# Designing a minibinder against PTS sugar transporter subunit IIA

The target was PTS sugar transporter subunit IIA from Cutibacterium.

Target sequence: MKRFLDPTLFFTGRSFDSWRETLDFMCGSMERNGIVPDAFRESVFLREGYSSTVFFRTFAVPHAMNFLGYETKIAVLIPSTPINWETSDVSLVLLLAINEGDYDDFVRFYQPLISVLYDRELFTELRSMSSYHEFMKFLDKQISM

Starting minibinder: MTKEELKEEIKEALKIAKENIPDDNYPELAKEFVDELPDVSEEVKKKIFAYLVDDGMMLNEGIPLDDFMDSLQ

In silico complex, binder last:
């Protein structure tokens, strides 16, 4: 569970004007961490361009068209102000990098994570976390139970 | 084509996709399927393509096909 999250890919206290600037920042962070190949950013932008990855007009889960990660990581942004994501203003962004070898383990983590985000009260509480430690402690309580 | 006919075509594509995962060519196969759909707008084709791509990565869990079809209205 913890291996798919990383404190260097957890962002609070900042925001962006739109989904494009957000994805440039988050993809750049994954590139600097050596998690993804050069092709990843273009693939994420391509996927988002077909149809937005926003759920319930409240959070987005951008990802590539294929499994392009050297490693599997979720970059988390809890923006200080909602980000304009076409017709929605999102208050949480989860950028996925997925290595094909992690596929089964990732899905077992991803599905409960998404269920937490679908719960309005849990989403509100998760979004209020101010540190990676608090965020992980909350998720461990909700998913590991 | 009717909404119901389109739903059945998407169901069949999803079934074929599951049988061909992990084929490196899946996005290309999904594109070919979508491009051949008759009487479907380019806007709707883009949405169907994204849905198929996400299904091949098992990332569209929690979006049942019926809910997706309703979103195409």
């Amino acid at each position: 569970m913890k291996r798919f999250l990383d404190p260097t890919l957890f962002f609070t206290g900042r925001s962006f004007d739109s989904w494009r600037e957000t994805l440039d920042f988050m993809c750049g962070s994954m590139e600097r961490n050596g998690i993804v190949p050069d092709a990843f950013r273009e693939s994420v932008f391509l996927r988002e361009g077909y149809s937005s990855t926003v759920f319930f007009r409240t959070f987005a889960v951008p990802h590539a068209m294929n499994f392009l990660g050297y490693e599997t990581k979720i970059a988390v942004l809890i923006p200080s102000t909602p980000i304009n994501w076409e017709t929605s203003d999102v208050s949480l962004v989860l950028l996925l990098a997925i290595n094909e070898g992690d596929y089964d383990d990732f899905v077992r983590f991803y599905q409960p994570l998404i269920s937490v985000l679908y719960d309005r009260e849990l989403f509100t509480e998760l979004r209020s976390m101010s540190s990676y430690h608090e965020f992980m402690k909350f998720l461990d309580k909700q998913i590991s139970m | 084509m009717t909404k119901e006919e389109l739903k059945e075509e998407i169901k069949e594509a999803l079934k074929i996709a599951k049988e061909n995962i992990p084929d490196d060519n899946y996005p290309e196969l999904a594109k070919e399927f979508v491009d051949e759909l008759p009487d479907v707008s380019e806007e709707v084709k883009k949405k169907i393509f994204a849905y198929l791509v996400d299904d091949g990565m098992m990332l569209n869990e929690g979006i049942p096909l019926d809910d997706f079809m309703d979103s195409l209205q």

Every structure and binding outcome here came from computation, and none from experiment.

## Around target Arg47, Tyr50 and His63

The first candidate, Pro22Lys+Asp54Trp, was predicted to render the binder far less potent than the current lead, the starting design. Binder Asp54, in helix 3, had formed a salt bridge with target Arg47 and a hydrogen bond to target His63, while loop residue Pro22 only grazed target Glu100. No reliable binding arrangement emerged. Losing the carboxylate was a plausible cause, although the two replacements were not separated.

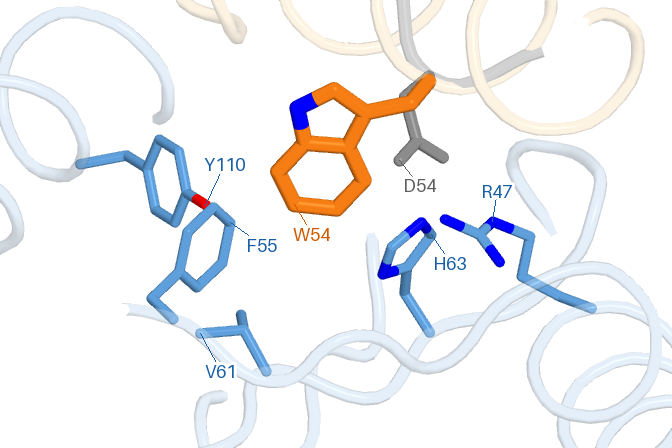
Asp54Trp overlaid on the earlier pose near target Arg47 and His63, with the old side chain gray, the new one orange and target residues blue. Only one of the repeated predictions is pictured each time, with dashes for its possible hydrogen bonds; the text counts only contacts that most of the models share.

The binder bearing Asp54Trp+Ile63Met was modelled as sticking far worse than the current lead. Loop residue Ile63 had rested against target Phe55, and again the binder could not be placed with confidence. Both candidates so far had put bulky, uncharged tryptophan at position 54, which strengthened the suspicion against it.

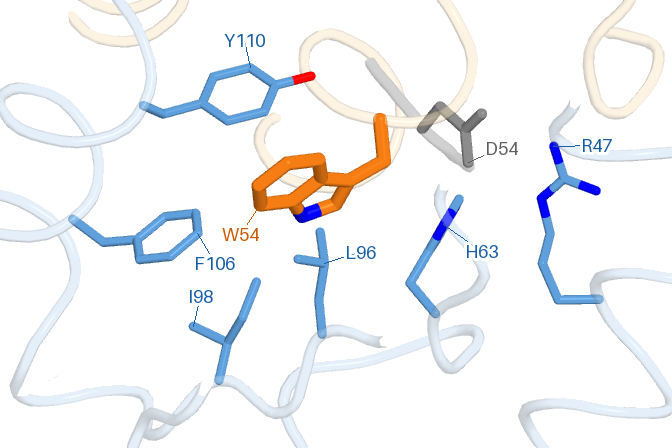
Asp54Trp with target Arg47, His63 and Tyr110.

As far as predicted binding went, Lys46Arg was neutral and was not kept. Both side chains lay against target Tyr50 from helix 3, and one long, positively charged residue apparently served as well as the other.

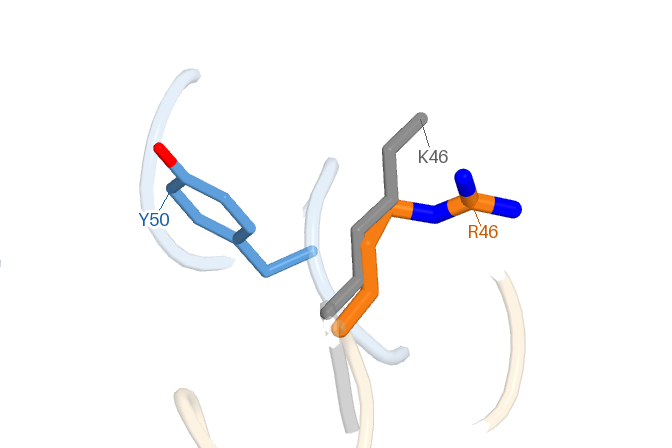
Lys46Arg beside target Tyr50.

For Pro27Lys+Lys47Phe+Leu59Ala+Ile63Met, the computed verdict was much poorer binding. Binder Pro27, in helix 2, had contacted target Asn66, and Lys47, in helix 3, had brushed target Tyr50 and Ser51. Loop residue Leu59 had nestled among target His63, Leu96, Ile98 and Tyr110, with binder Ile63 on target Phe55. No dependable pose remained, and the blame could not be divided.

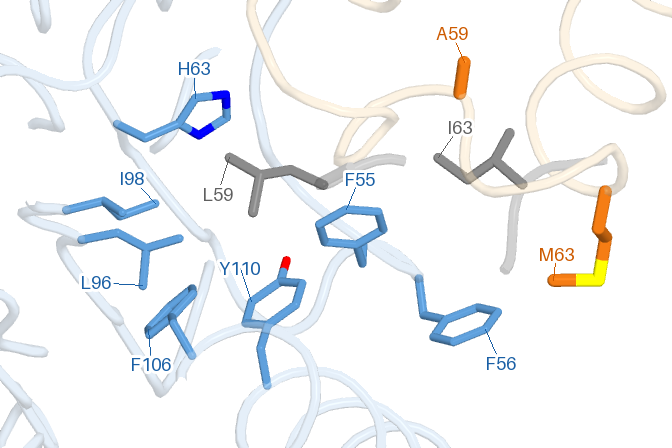
Leu59Ala and Ile63Met overlaid on the earlier pose near target Phe55, His63, Leu96 and Tyr110.

## The end of helix 3 and the following loop

Modelling Met58Tyr suggested better binding, and this candidate became the current lead. The loop methionine had contacted target Tyr103, whereas tyrosine reached both Tyr103 and Phe67. Binder Met57 also gained contact with target Ala64. A broad ring probably covered this aromatic patch more fully.

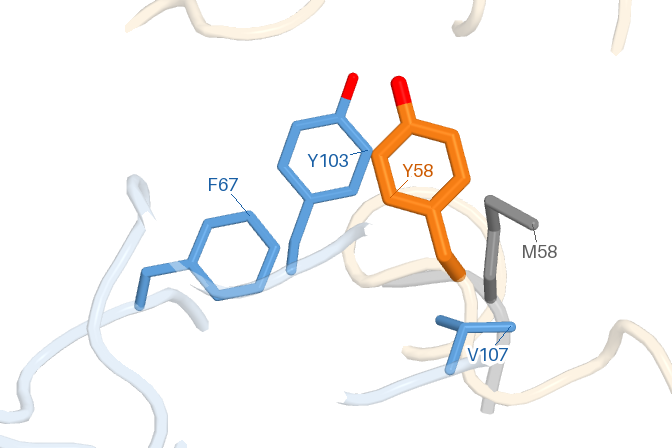
Met58Tyr with target Phe67, Tyr103 and Val107.

Leu59Ala alone was expected to make the binder far less potent. In the current lead, leucine sat against target His63, Leu96 and Tyr110; with alanine, no trustworthy pose was found. A methyl group presumably left this largely hydrophobic pocket unfilled. This replacement could by itself have accounted for the earlier fourfold candidate's result.

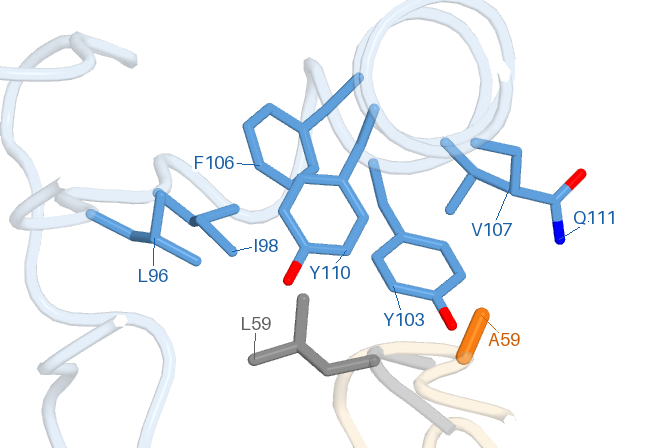
Leu59Ala amid target Leu96, Ile98, Phe106 and Tyr110.

The binder bearing Met57Leu+Ile63Phe was predicted to stick better and became the current lead. At the end of helix 3, Leu57 kept methionine's contacts with target Asn66 and Phe67 but lost Ala64 and Met65. Phe63 only skimmed target Phe55 and Tyr118. Elsewhere, binder Asp23 met target Phe67, and the Gly62 backbone hydrogen-bonded to target Tyr118. The benefit may therefore have been indirect, and neither replacement could be credited alone.

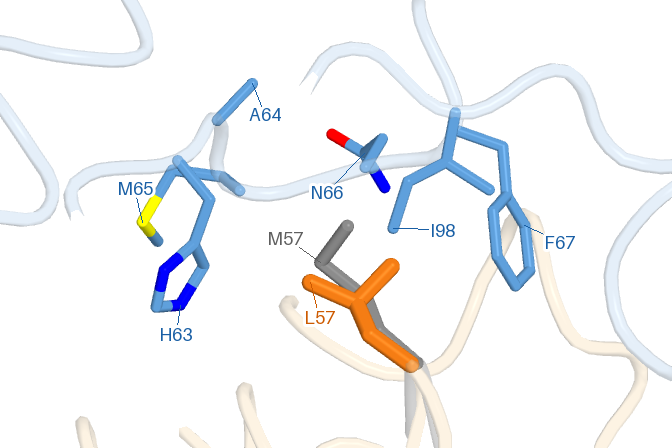
Met57Leu beside target Ala64, Met65, Asn66 and Phe67.

For modelled binding, Asp54Pro+Leu59Ile+Glu61Gln+Phe63Trp was strongly detrimental, leaving no credible pose. Proline removed the carboxylate facing target Arg47 and His63 and could have distorted helix 3, while isoleucine reshaped the side chain in the Leu59 pocket. The other replacements altered a contact with target Gln111 and light contacts with target Phe55 and Tyr118. Their separate effects were unresolved.

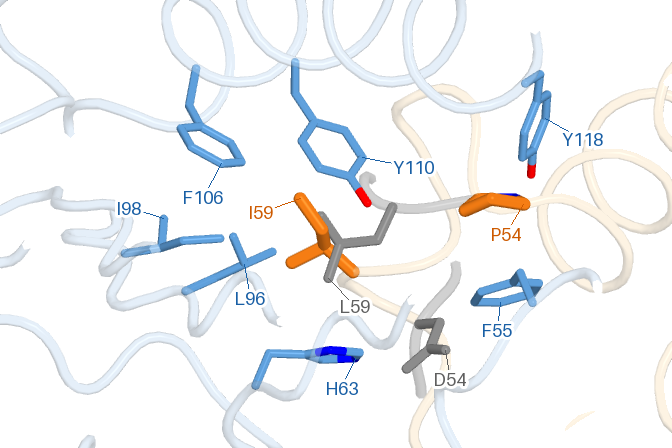
Leu59Ile and Asp54Pro with target His63, Leu96, Ile98 and Tyr110.

## Helices 2 and 3 and the loop around position 62

With Ala50Asp, the prediction was much poorer binding. This helix 3 alanine had lightly touched target Arg47, Tyr50 and Ser51, and the aspartate version had no well-defined pose. Despite the nearby positive arginine, the site may have lacked room for a larger, polar group.

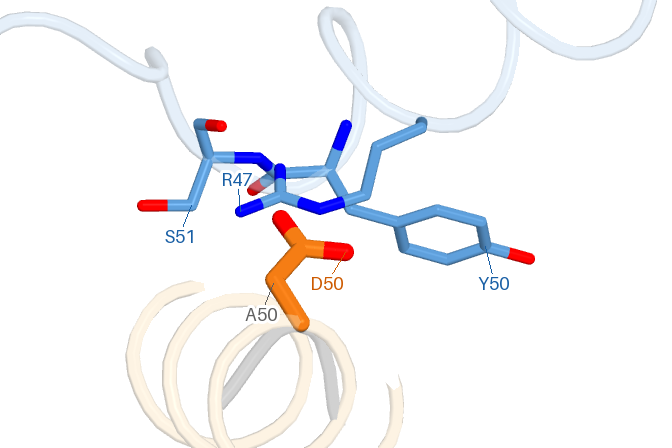
Ala50Asp overlaid on the earlier pose beside target Arg47, Tyr50 and Ser51.

Modelling Tyr26His suggested better binding, making it the current lead. Tyrosine, in helix 2, had no persistent target contact, but histidine hydrogen-bonded to the backbone of target Met65. Binder Pro27 and Leu57 gained contact with Met65, and the Asp24 backbone bonded to target Asn66. Binder Asp23 left target Phe67 and its like-charged neighbor, target Glu100, while the Gly62 bond to target Tyr118 disappeared. The smaller, polar ring perhaps let this region settle more comfortably.

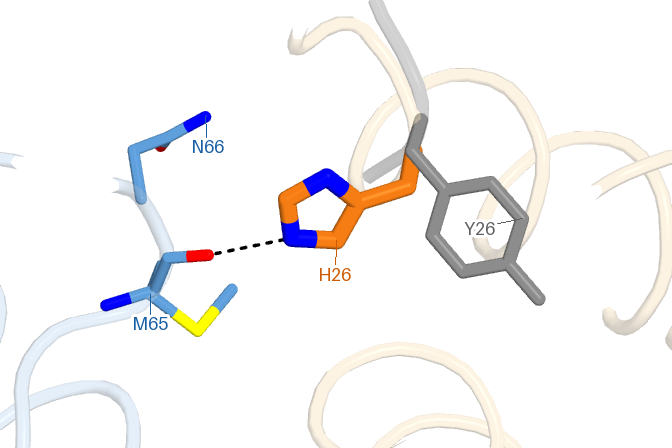
Tyr26His with target Met65 and Asn66.

Asp54Ser was predicted to render the binder far less potent, and it yielded no convincing pose. Position 54 had now been changed alone. Serine could hydrogen-bond in principle, but it was shorter and uncharged, suggesting that pairing with target Arg47 and His63 needed aspartate's reach and charge.

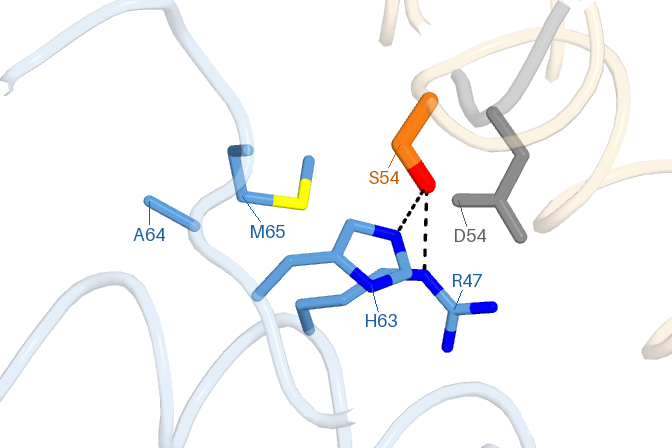
Asp54Ser near target Arg47 and His63.

The binder bearing Tyr58Gly+Gly62His was modelled as sticking better and became the current lead. Gly58 gave up tyrosine's packing on target Phe67 and Tyr103, retaining only glancing contacts, and binder Leu57 lost target Met65. Where glycine had just grazed target Tyr118, His62 lay against target Gln111, Ile114 and Tyr118, hydrogen-bonding to Ser115 and, through its backbone, to Tyr118. A polar ring plausibly suited this mixed surface, though it was never tested alone. Tyr58 was dispensable in this combination.

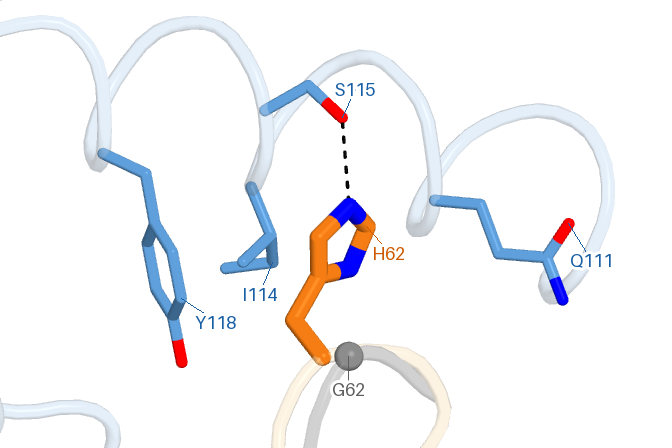
Gly62His with target Gln111, Ile114, Ser115 and Tyr118.

As far as computed binding went, Ala50Gln was strongly detrimental. Glutamine brushed target Arg47 and Ser51 but no longer Tyr50, and the binder shifted. Its His26 lost the bond to target Met65, and its His62 lost contact with target Gln111. Since charged and neutral replacements had both fared badly, crowding seemed a likely explanation.

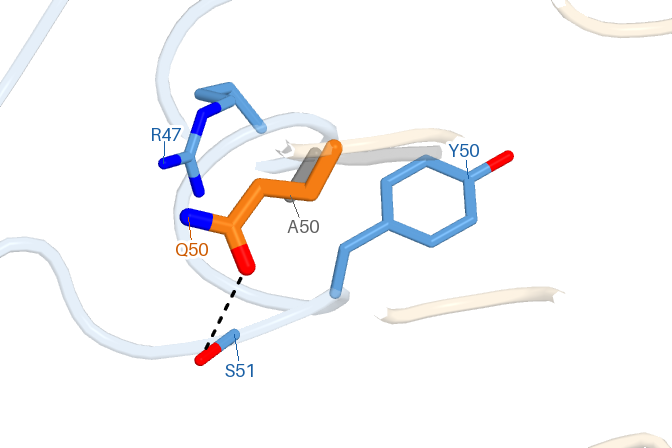
Ala50Gln beside target Arg47, Tyr50 and Ser51.

## The loops flanking helices 2 and 3

Pro22Phe+Lys31Val came out with poorer predicted binding. Phe22 pressed against target Glu100 and Tyr103, where proline had only skimmed Glu100, and position 31, in helix 2, had no lasting contact either way. However, binder Asp24 and His26 lost their hydrogen bonds to target Asn66 and Met65. The added bulk may have unsettled the loop, but the pair was not separated.

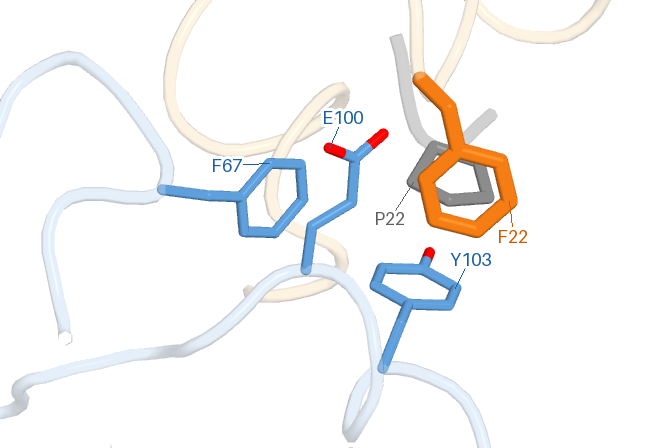
Pro22Phe with target Phe67, Glu100 and Tyr103.

Modelling Asp24Gly suggested unchanged binding, so the current lead stayed. Glycine kept the backbone bond to target Asn66 and removed a negative charge near target Glu100, but binder His26 and Pro27 lost their contacts with target Met65. These effects may have cancelled, or each may have mattered little.

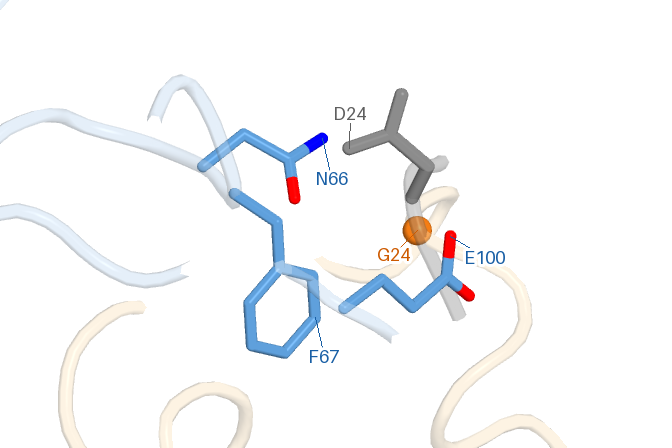
Asp24Gly near target Asn66, Phe67 and Glu100.

Glu12Ala+Ile21Val was expected to leave the binder about equally potent and was not adopted. Position 12, in helix 1, stayed clear of the target. Val21 settled on target Tyr103, which isoleucine had only brushed, and binder Asp24 gained a hydrogen bond to the target Phe67 backbone. These additions brought no evident benefit.

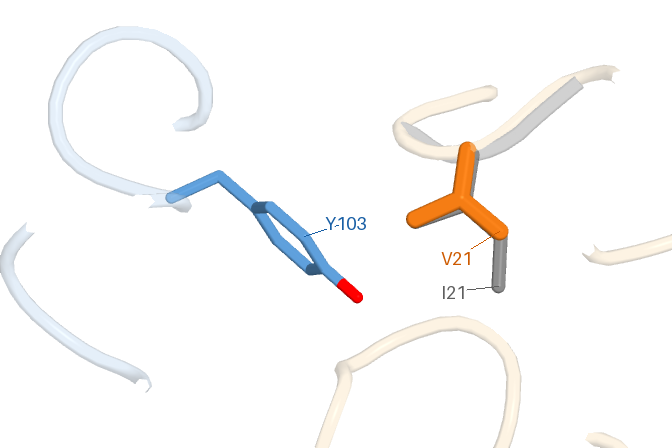
Ile21Val beside target Tyr103.

The binder bearing Ile21Pro+Glu61His was predicted to stick about as well as the current lead, which was retained. Pro21 lost the light contact with target Tyr103. His61 kept glutamate's packing against target Gln111 and added a hydrogen bond, while binder His62 bonded to that residue's backbone. Once more, extra hydrogen bonds did not guarantee a gain.

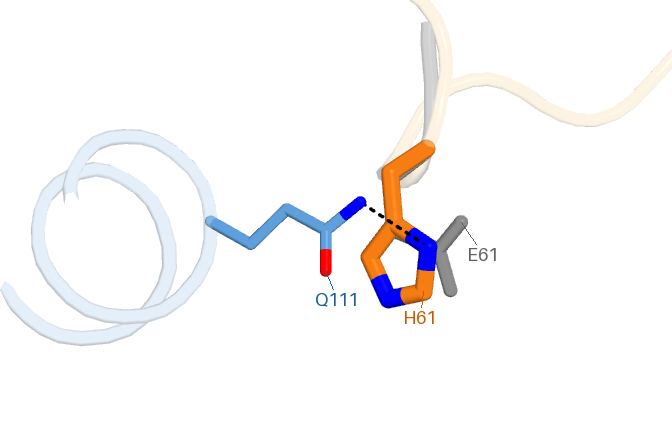
Glu61His beside target Gln111.

## Helix 3 and its target partners

For Asp54Thr, the computed verdict was much poorer binding. The binder adopted a different pose, with Thr54 against target Gln111 instead of Arg47 and His63. Like serine, threonine offered a hydroxyl without a charge, reinforcing the inference that aspartate held the binder in register.

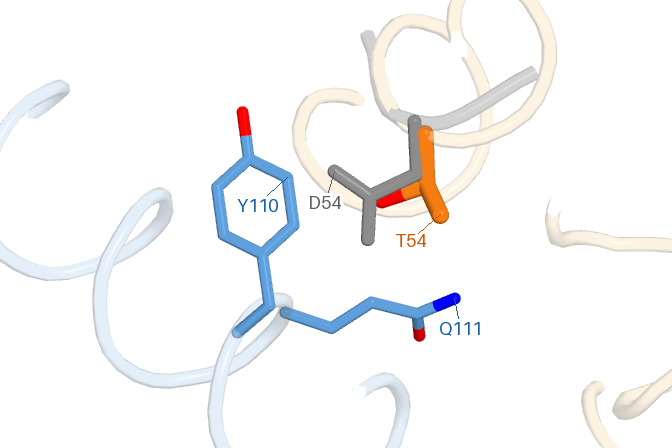
Asp54Thr near target Tyr110 and Gln111, with the old binder overlaid on the new pose.

Modelling Lys31Val+Lys46Arg+Phe49Val+Ser71Thr suggested better binding, and all four were kept. Val31 now grazed target Tyr50, and Arg46 lay against it as lysine had. Val49, in helix 3, kept phenylalanine's contact with Tyr50 but lost target Met65. Thr71, in helix 4, stayed off the interface. Binder His26 exchanged its Met65 hydrogen bond for packing on target Asn66, so that bond was not essential. The contacts did not clearly explain the gain, and Lys46Arg alone had been neutral earlier.

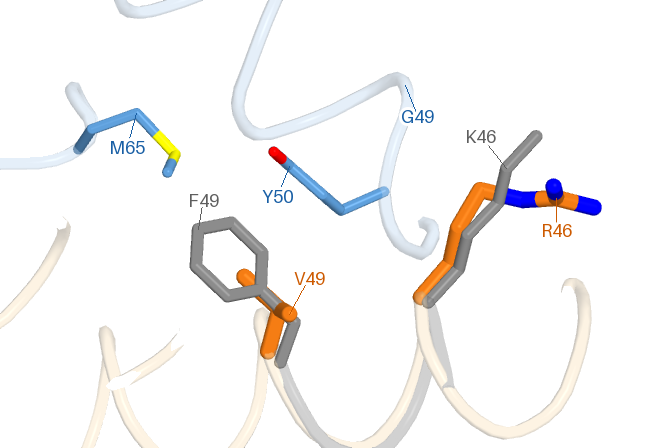
Phe49Val and Lys46Arg with target Gly49, Tyr50 and Met65.

That candidate was the best overall, with a confidently modelled interface and far better predicted binding than the starting design.

Final minibinder: MTKEELKEEIKEALKIAKENIPDDNHPELAVEFVDELPDVSEEVKRKIVAYLVDDGLGLNEHFPLDDFMDTLQ

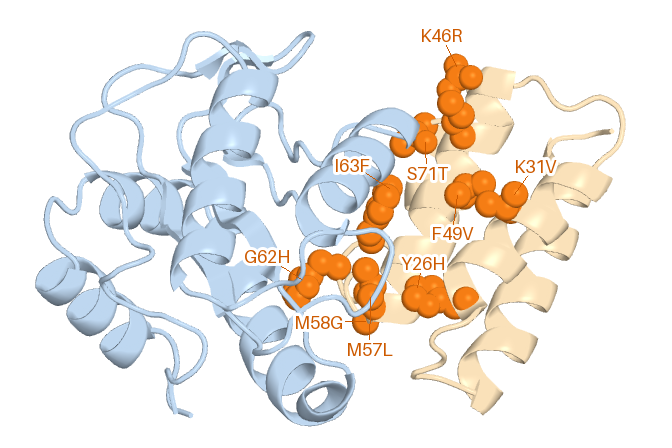
The final complex, with the target pale blue, the binder pale orange and side chains that differ from the start as orange spheres.

## What the target wants from a binder

The predictions favored three features of the starting binder most clearly: Asp54 pairing with target Arg47 and His63, Leu59 filling the pocket beside target His63, Leu96 and Tyr110, and a small Ala50 facing target Arg47, Tyr50 and Ser51.

Around this core, they favored histidine over tyrosine at binder position 26, near target Met65 and Asn66. They also favored His62 against target Gln111, Ile114, Ser115 and Tyr118 when paired with Gly58, and Leu57 on target Asn66 and Phe67 when paired with Phe63. Binder Pro27 and Val53 covered target Met65, while Arg46 and Val49 covered target Tyr50. Binder positions 21, 24, 46 and 61 tolerated some variation.

The predictions argued against removing the carboxylate at binder position 54, shrinking Leu59 to alanine, or placing a larger polar side chain at position 50.